The starting design is an antibody Fv, with a heavy chain (HC) and a light chain (LC), modelled against a largely helical face of a Vibrio HTH psq-type domain-containing protein.

Starting design: VH: QVQLQQSGPDVVRPGVSVKISCKGSGYTFTDYEMHWVKQSHAKSLEWIGVIYPGSGDTKYNQKFKGKAAITVDKSSSTAYLELARLTSEDSAIYYCASVSDLTGFQYWGQGTSVTVSS VL: DIVLTQSPATLSVTPGDSVSLSCRASQTVGMGLHWYQQKSHESPRLLIKYISFRNSGIPSRFSGSGSGTDFTLSINSVETEDFGMYFCQQDFELPYTFGAGTKLELK

Target: MLQKRTSGRPASDDKTIFAVYDQAKTYTNVSVAKQNGISLSTVSRFKRIVKNDPDRFQEYMTKEEYAVLKYKKDIKGK

This is the structural model for those sequences.
């Protein structure tokens, strides 16, 4: 499978974004920020990215988690 | 570990107000909704309302508008329920409950008994 | 307001029996249907979220099913610690509402 890379801003990949979101289920945002060497605002932003686009991150989720996030996005616009 | 610790029981006279506190710990207080639920003598549960601690926005069950006021103090991670002009119908156990994004009411305080004596 | 009607009001059982508790909604609640257990003098405990997903730490003998307006909490082989009140609750539409509960009791 070929993947072309274009020039662009440094961006966290989906796996990294999801890992931060997943850690934040168990740890405080402050702890997650420290663990990953990122800002507190970046932790908050990654959590929103996952919650607002569950289809994008579906491969990292359990069926249960995907179903709930998809449902909540569909009914509440989040 | 998430904990919701409520203030102790109140015995009050009709016509006065009471303010119940609920202190959250073990999580990022501003990331989750804080709800209040009344459990009356008949063991029925009634949703009072919610506060979104990050923004301070509230929503109320219309049955409790004018009776209940929900506030937060973000610096102490504490939510409050104020009940005004108490009558015997307000005698109940009051719970705070926190909602994470993927659950129903997952964390509950221990409950605060309010007794309105005539 | 969405009315949740629980039946029966009381279930009297012997440990080891399997039981089903009914919750019927006056209109669709989507997936926003949750089940709680409340033992005497305790706070409610979330058992089942979003119709069928067990909350963390809930024994596998508890399961939820249903869709639309008809929902069931099943307890396979009731244990003595299971006696108490069971409530369904919807968070699909404001105001959030609870059923009146089913009491699960010995005999």
């Amino acid at each position: 499978m070929l993947q072309k890379r274009t020039s662009g801003r440094p961006a966290s990949d989906d796996k990294t974004i999801f890992a931060v979101y997943d850690q934040a289920k168990t740890y405080t945002n402050v702890s997650v920020a420290k663990q990953n060497g990122i800002s507190l605002s970046t932790v908050s932003r990654f959590k929103r990215i996952v919650k607002n686009d569950p289809d994008r991150f579906q491969e990292y989720m359990t069926k249960e988690e995907y179903a709930v996030l998809k449902y909540k996005k569909d009914i509440k616009g989040k | 570990q998430v904990q919701l610790q409520q203030s102790g029981p109140d015995v009050v006279r009709p016509g006065v107000s009471v303010k119940i506190s609920c202190k959250g710990s073990g999580y990022t207080f501003t990331d989750y909704e804080m709800h209040w639920v009344k459990q009356s003598h008949a063991k029925s549960l009634e949703w009072i309302g919610v506060i979104y601690p990050g923004s301070g926005d509230t929503k109320y069950n219309q049955k409790f508008k004018g009776k209940a006021a929900i506030t937060v103090d973000k610096s102490s991670s504490t939510a409050y329920l104020e009940l005004a002009r108490l009558t015997s119908e307000d005698s109940a156990i009051y719970y705070c409950a926190s909602v994470s994004d993927l659950t129903g009411f997952q964390y509950w305080g221990q409950g605060t008994s309010v007794t309105v004596s005539s | 307001d969405i009315v949740l009607t629980q039946s029966p009001a009381t279930l009297s059982v012997t440990p080891g029996d399997s039981v089903s508790l009914s919750c019927r909604a006056s209109q669709t609640v989507g997936m926003g249907l949750h089940w709680y257990q409340q033992k005497s003098h305790e706070s409610p405990r979330l058992l089942i979220k979003y119709i069928s997903f067990r909350n963390s730490g809930i024994p596998s003998r508890f399961s939820g099913s249903g869709s639309g307006t008809d929902f069931t909490l099943s307890i396979n082989s009731v244990e003595t610690e299971d006696f108490g009140m069971y409530f369904c609750q919807q968070d699909f539409e404001l105001p959030y509402t609870f059923g009146a509960g089913t009491k699960l009791e010995l005999k």

Every structure and effect on binding here is computed from a model's prediction of the interface, and none is measured. Numbering is sequential along each chain, and residues without HC or LC are the target's.

HC Asp31 and HC Asp101 form salt bridges with Lys47 and Lys51 respectively, while HC Leu102 rests against Glu65, Val68 and Leu69. LC Met31, LC Tyr50 and LC Phe53 together cover Glu64, Ala67, Val68 and Tyr71. Each mutant is compared with its parent, the best design so far.

Q: What follows from methionine in place of HC Phe105, isoleucine in place of LC Val29 and tyrosine in place of LC Phe92?

A: HC Phe105 has no lasting target contact, LC Val29 grazes Tyr71, and LC Phe92 grazes Tyr71 and Ile75. The mutant is more likely to bind, by the model, and becomes the parent. LC Tyr92 lies against Ile75 and hydrogen-bonds to Lys78, and LC Asp91 gains a hydrogen bond to Tyr71. These bonds may explain the gain, though no mutation is isolated.

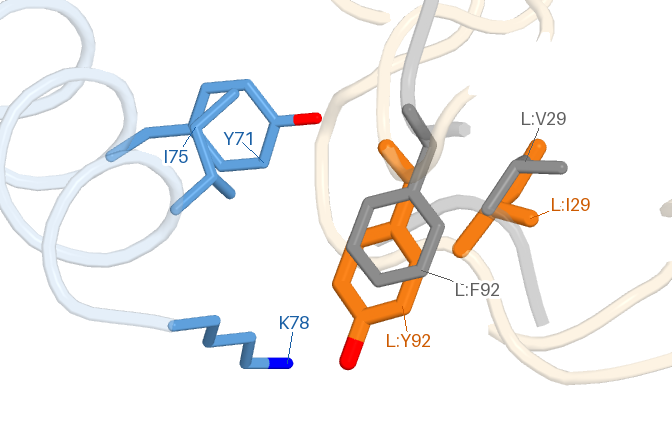
Tyrosine in place of LC Phe92 and isoleucine in place of LC Val29, with old side chains gray, new ones orange, and the target's Tyr71, Ile75 and Lys78 blue. Here and below, any dashes link polar atoms that lie close in one sampled model; some don't hold up in repeat predictions, and the text doesn't count them.

Q: What about proline in place of HC Glu33, glutamate in place of HC Asp101 and valine in place of LC Phe53?

A: HC Glu33 has no regular partner, HC Asp101 engages Lys51 and Lys72, and LC Phe53 covers Glu64 and Val68. The model finds binding far less likely and cannot place the mutant reliably, so no contacts explain why.

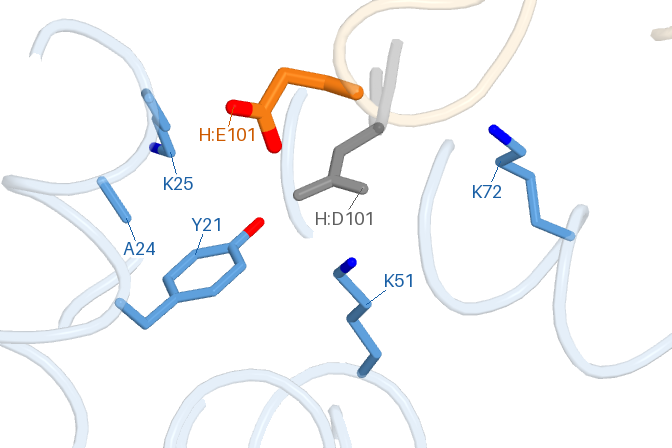
Glutamate in place of HC Asp101, overlaid on the parent's pose near Lys25, Lys51 and Lys72.

Q: How does a mutant fare with asparagine in place of HC Asp31, isoleucine in place of HC Leu102, proline in place of LC Gly32 and arginine in place of LC Tyr50?

A: HC Asp31 bonds to Asn29 and Lys47, HC Leu102 and LC Tyr50 share Val68, and the LC Gly32 backbone hydrogen-bonds to Tyr71. Predicted binding is far less likely, with no dependable pose. Lost charge pairing or disturbed packing could contribute.

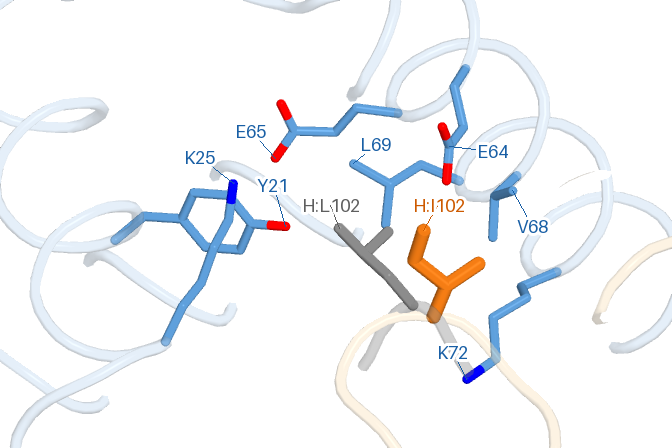
Isoleucine in place of HC Leu102, overlaid on the parent's pose near Glu65, Val68 and Leu69.

Q: What comes of glycine in place of LC Tyr50, leucine in place of LC Phe53 and tryptophan in place of LC Tyr92?

A: The old rings together reach Glu64, Val68, Tyr71, Ile75 and Lys78. By the model, this mutant is far less likely to bind. Its placement is uncertain, but stripping two aromatic rings from around Val68 is a plausible cost.

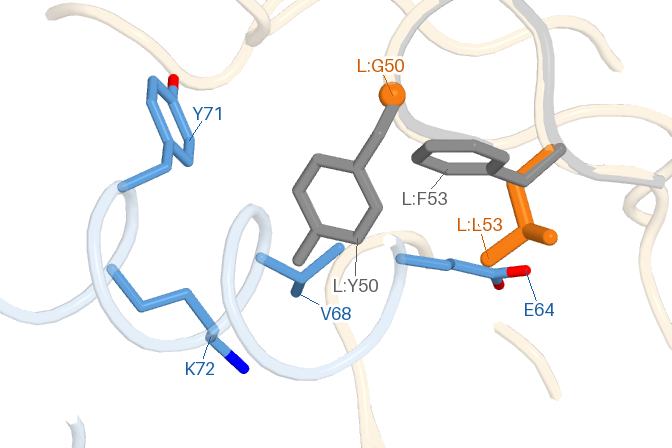
Leucine in place of LC Phe53 and glycine in place of LC Tyr50, overlaid on the parent's pose near Glu64, Val68 and Tyr71.

Q: What does glutamate in place of LC Tyr92 do?

A: The tyrosine contacts Ile75 and Lys78. The model makes binding less likely. Glutamate hydrogen-bonds to Tyr71 instead, and LC Asp91 loses its own bond there. An acid probably suits the nonpolar Ile75 less well than a ring does.

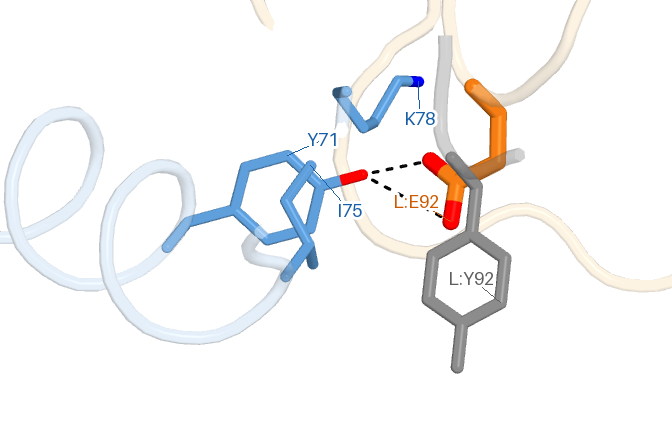
Glutamate in place of LC Tyr92, with Tyr71, Ile75 and Lys78.

Q: What does threonine in place of HC Ser100 do?

A: The serine hydrogen-bonds to Lys72 through its backbone. Binding is more likely, by the model, and the mutation is carried forward. Threonine keeps the same bond, so the contacts leave the gain unexplained.

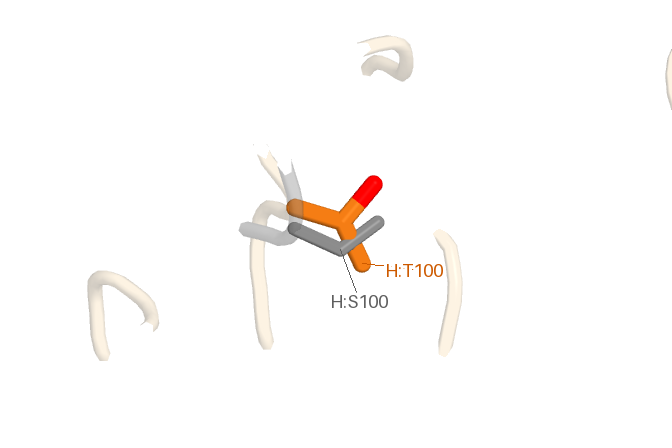
Threonine in place of HC Ser100, with no target residue near enough to draw.

Q: What happens with arginine in place of HC Thr28, glutamate in place of HC Thr103, valine in place of LC Gly32 and tryptophan in place of LC Tyr92?

A: In order, the old residues bond to Asn29, brush Lys72, bond to Tyr71 and lean on Ile75. The model rates the mutant far less likely to bind and settles on no pose. Valine may crowd Tyr71, though any of the four could be responsible.

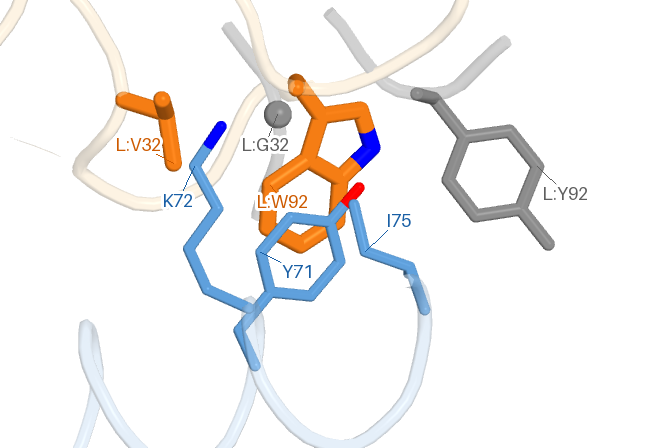
Tryptophan in place of LC Tyr92 and valine in place of LC Gly32, with Tyr71, Lys72 and Ile75.

Q: What about isoleucine in place of HC Thr28, arginine in place of HC Glu33 and glutamine in place of LC Gly32?

A: HC Thr28 hydrogen-bonds to the Asn29 backbone, HC Glu33 lacks a consistent contact, and LC Gly32 bonds to Tyr71. Binding is computed to be far less likely, and the pose is unresolved. Crowding is again possible, as is repulsion between arginine and this lysine-rich face.

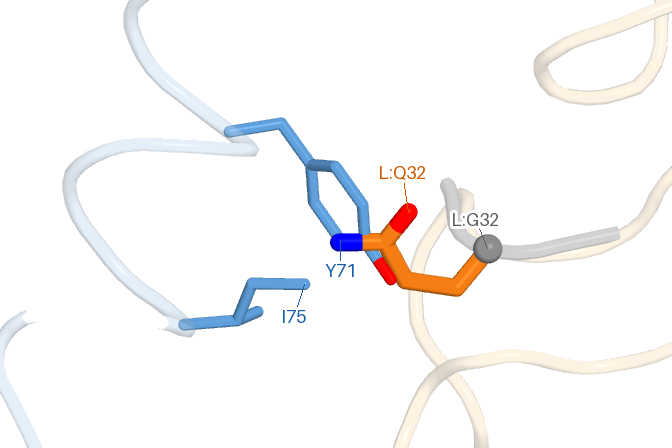
Glutamine in place of LC Gly32, overlaid on the parent's pose near Tyr71 and Ile75.

Q: What follows from leucine in place of LC Asp91?

A: The aspartate hydrogen-bonds to Tyr71. This mutation alone makes binding far less likely, by the model. Leucine holds no contact, and HC Thr100 loses its bond to Lys72. The polar link to Tyr71, which leucine's side chain cannot make, may help seat both chains.

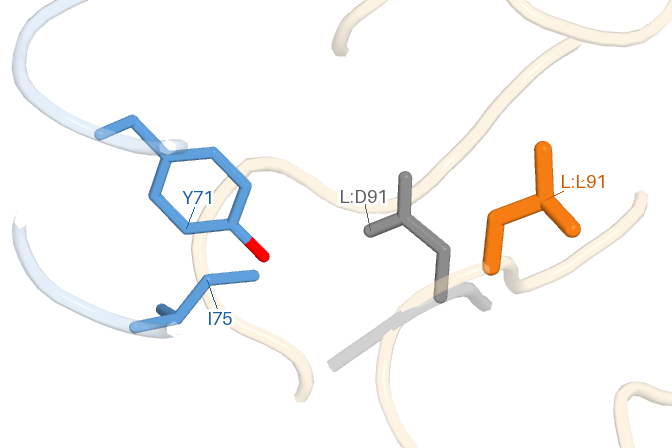
Leucine in place of LC Asp91, with Tyr71 and Ile75.

Q: What comes of serine in place of each of HC Thr103, HC Gly104 and LC Gly30, plus glutamate in place of LC Ser52?

A: Only HC Thr103 reaches the target, just brushing Lys72. The model finds the mutant more likely to bind, and it becomes the parent. The HC Ser103 backbone bonds to Lys72, LC Ser30 meets Tyr71, and LC Met31 adds Val68, while LC Gly32 loses its bond to Tyr71. The gains presumably outweigh that loss, but no single mutation can be credited.

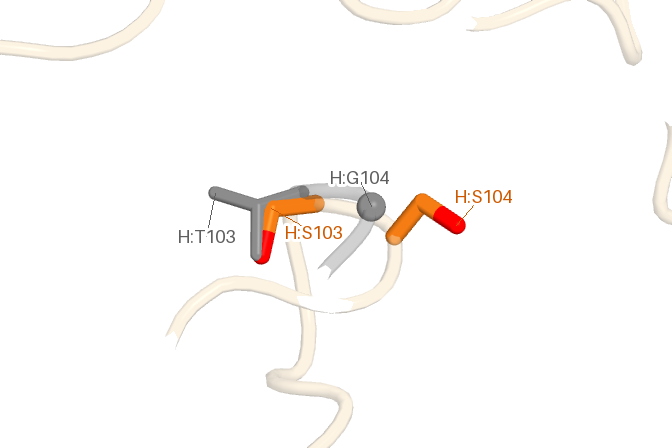
Serine in place of HC Thr103 and HC Gly104, with no target residue near enough to draw.

Q: How does a mutant fare with aspartate in place of HC Thr100, glutamine in place of LC Met31, tryptophan in place of LC Phe53 and asparagine in place of LC Asp91?

A: HC Thr100 bonds to Lys72, LC Met31 and LC Phe53 share Val68, and LC Asp91 bonds to Tyr71. By the model, binding is far less likely. No trustworthy pose emerges to show the cause.

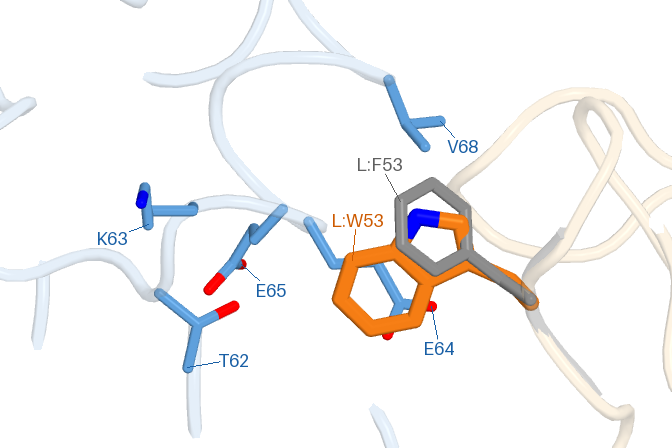
Tryptophan in place of LC Phe53, overlaid on the parent's pose near Glu64, Glu65 and Val68.

Q: What happens with phenylalanine in place of HC Val99, serine in place of LC Asp91 and leucine in place of LC Tyr92?

A: HC Val99 skims Lys72, LC Asp91 bonds to Tyr71, and the LC Tyr92 backbone bonds to Lys78. The model judges binding far less likely and leaves the placement uncertain. Losing the aspartate may contribute, given the earlier result with leucine there.

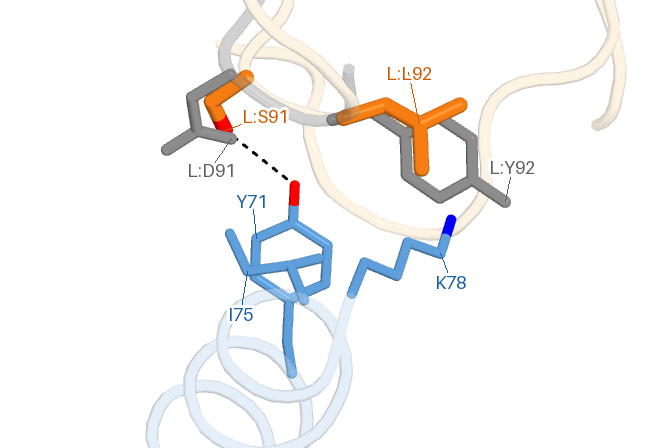
Leucine in place of LC Tyr92 and serine in place of LC Asp91, with Tyr71, Ile75 and Lys78.

Q: What about tyrosine in place of HC Thr28, threonine in place of LC Tyr50 and phenylalanine in place of LC Tyr92?

A: HC Thr28 meets Asn29, LC Tyr50 covers Val68 and Tyr71, and LC Tyr92 bonds to Lys78. The mutant is far less likely to bind, by the model. HC Tyr28 shifts to the target's own Thr28, LC Thr50 keeps both partners, and LC Phe92 touches Lys78 without the bond. HC Leu102 loses Val68, LC Ser30 loses Tyr71 and LC Met31 loses Ala67, suggesting a looser fit despite gains elsewhere.

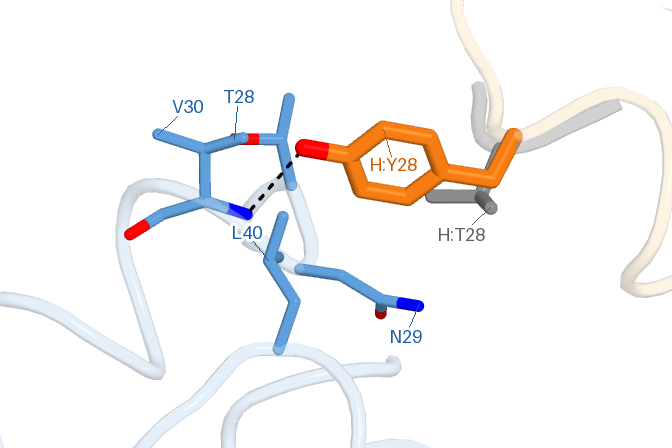
Tyrosine in place of HC Thr28, with the target's Thr28, Asn29, Val30 and Leu40.

Q: What follows from serine in place of HC Thr28, threonine in place of HC Asp31, phenylalanine in place of HC Leu102 and arginine in place of LC Tyr92?

A: The old residues' partners include Asn29, Lys47, Val68 and Lys78, respectively. Modelled binding is far less likely. HC Phe102 adds Tyr21, but HC Thr31 only grazes Lys47, LC Arg92 brings positive charge beside Lys78, and LC Phe53 loses Val68. Poorer charge matching is a likely contributor.

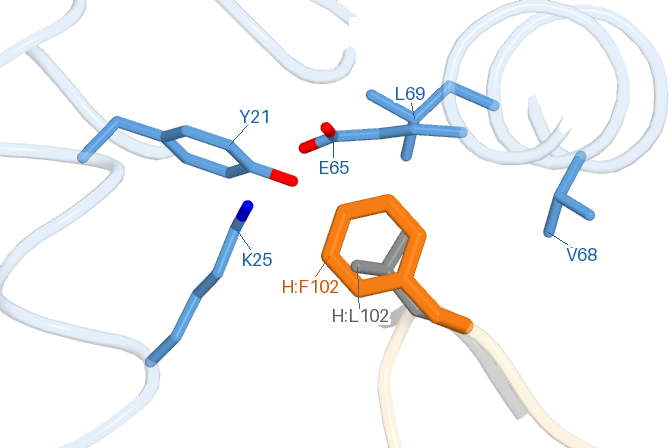
Phenylalanine in place of HC Leu102, with Tyr21, Lys25, Glu65, Val68 and Leu69.

Q: What comes of phenylalanine in place of HC Thr28, isoleucine in place of HC Thr100, asparagine in place of HC Leu102 and leucine in place of LC Gly32?

A: The threonines contact Asn29 and Lys72, HC Leu102 nestles among Lys25, Glu65, Val68 and Leu69, and LC Gly32 skims Tyr71. The model finds binding far less likely, with no reliable placement. Polar asparagine may suit the Val68 and Leu69 patch poorly, though its effect is not isolated.

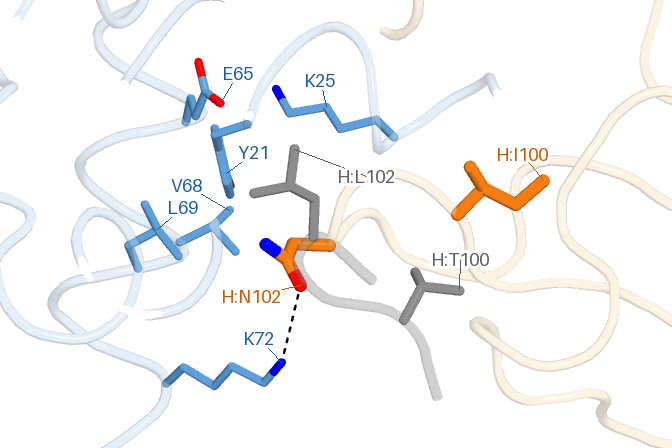
Asparagine in place of HC Leu102 and isoleucine in place of HC Thr100, overlaid on the parent's pose near Val68, Leu69 and Lys72.

Q: What happens with tryptophan in place of HC Asp101, glutamine in place of HC Ser103 and histidine in place of LC Phe53?

A: HC Asp101 pairs with Lys51, both HC residues bond to Lys72 through their backbones, and LC Phe53 covers Glu64 and Val68. By the model, the mutant is less likely to bind. Tryptophan spreads over Tyr21, Lys25, Lys47 and Lys51, glutamine only brushes Lys72, and histidine keeps just Glu64. The new packing apparently cannot repay the lost salt bridge and backbone bonds to Lys72 and Lys78.

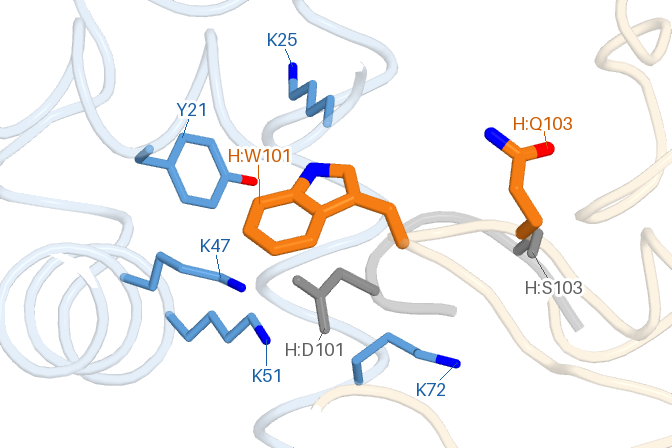
Tryptophan in place of HC Asp101 and glutamine in place of HC Ser103, with Tyr21, Lys25, Lys47, Lys51 and Lys72.

The best design carries HC Thr100, HC Ser103, HC Ser104 and HC Met105, with LC Ile29, LC Ser30, LC Glu52 and LC Tyr92. By the model it is far more likely to bind than the start, and its interface is predicted with moderate confidence.

Final design: VH: QVQLQQSGPDVVRPGVSVKISCKGSGYTFTDYEMHWVKQSHAKSLEWIGVIYPGSGDTKYNQKFKGKAAITVDKSSSTAYLELARLTSEDSAIYYCASVTDLSSMQYWGQGTSVTVSS VL: DIVLTQSPATLSVTPGDSVSLSCRASQTISMGLHWYQQKSHESPRLLIKYIEFRNSGIPSRFSGSGSGTDFTLSINSVETEDFGMYFCQQDYELPYTFGAGTKLELK

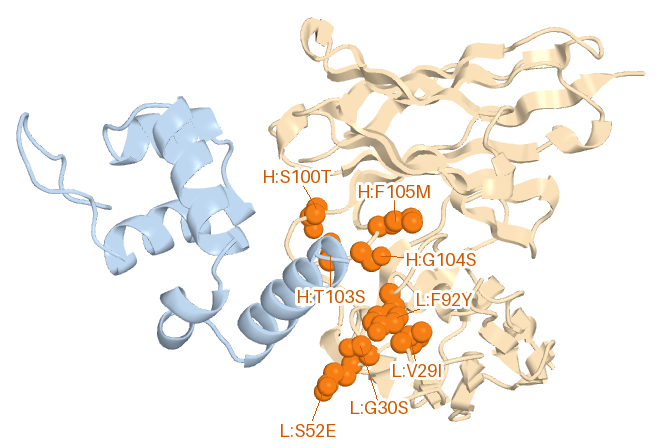
The whole final complex, with the target pale blue, the binder pale orange and side chains that differ from the start as orange spheres.

The predictions favor a binder that covers the helix around Val68 and Tyr71 with nonpolar and aromatic side chains: HC Leu102, LC Met31, LC Tyr50 and LC Phe53. Around that patch they favor acids facing lysines, with HC Asp31 at Lys47, HC Asp101 at Lys51 and, in the final model, HC Glu33 at Lys76, plus HC backbone bonds to Lys72.

Single mutations give the clearest preferences: aspartate over leucine at LC 91, facing Tyr71, tyrosine over glutamate at LC 92, and threonine over serine at HC 100. Combined mutations argue more tentatively against bulk at LC Gly32, positive charge near the target's lysines, and smaller or more polar side chains over Val68.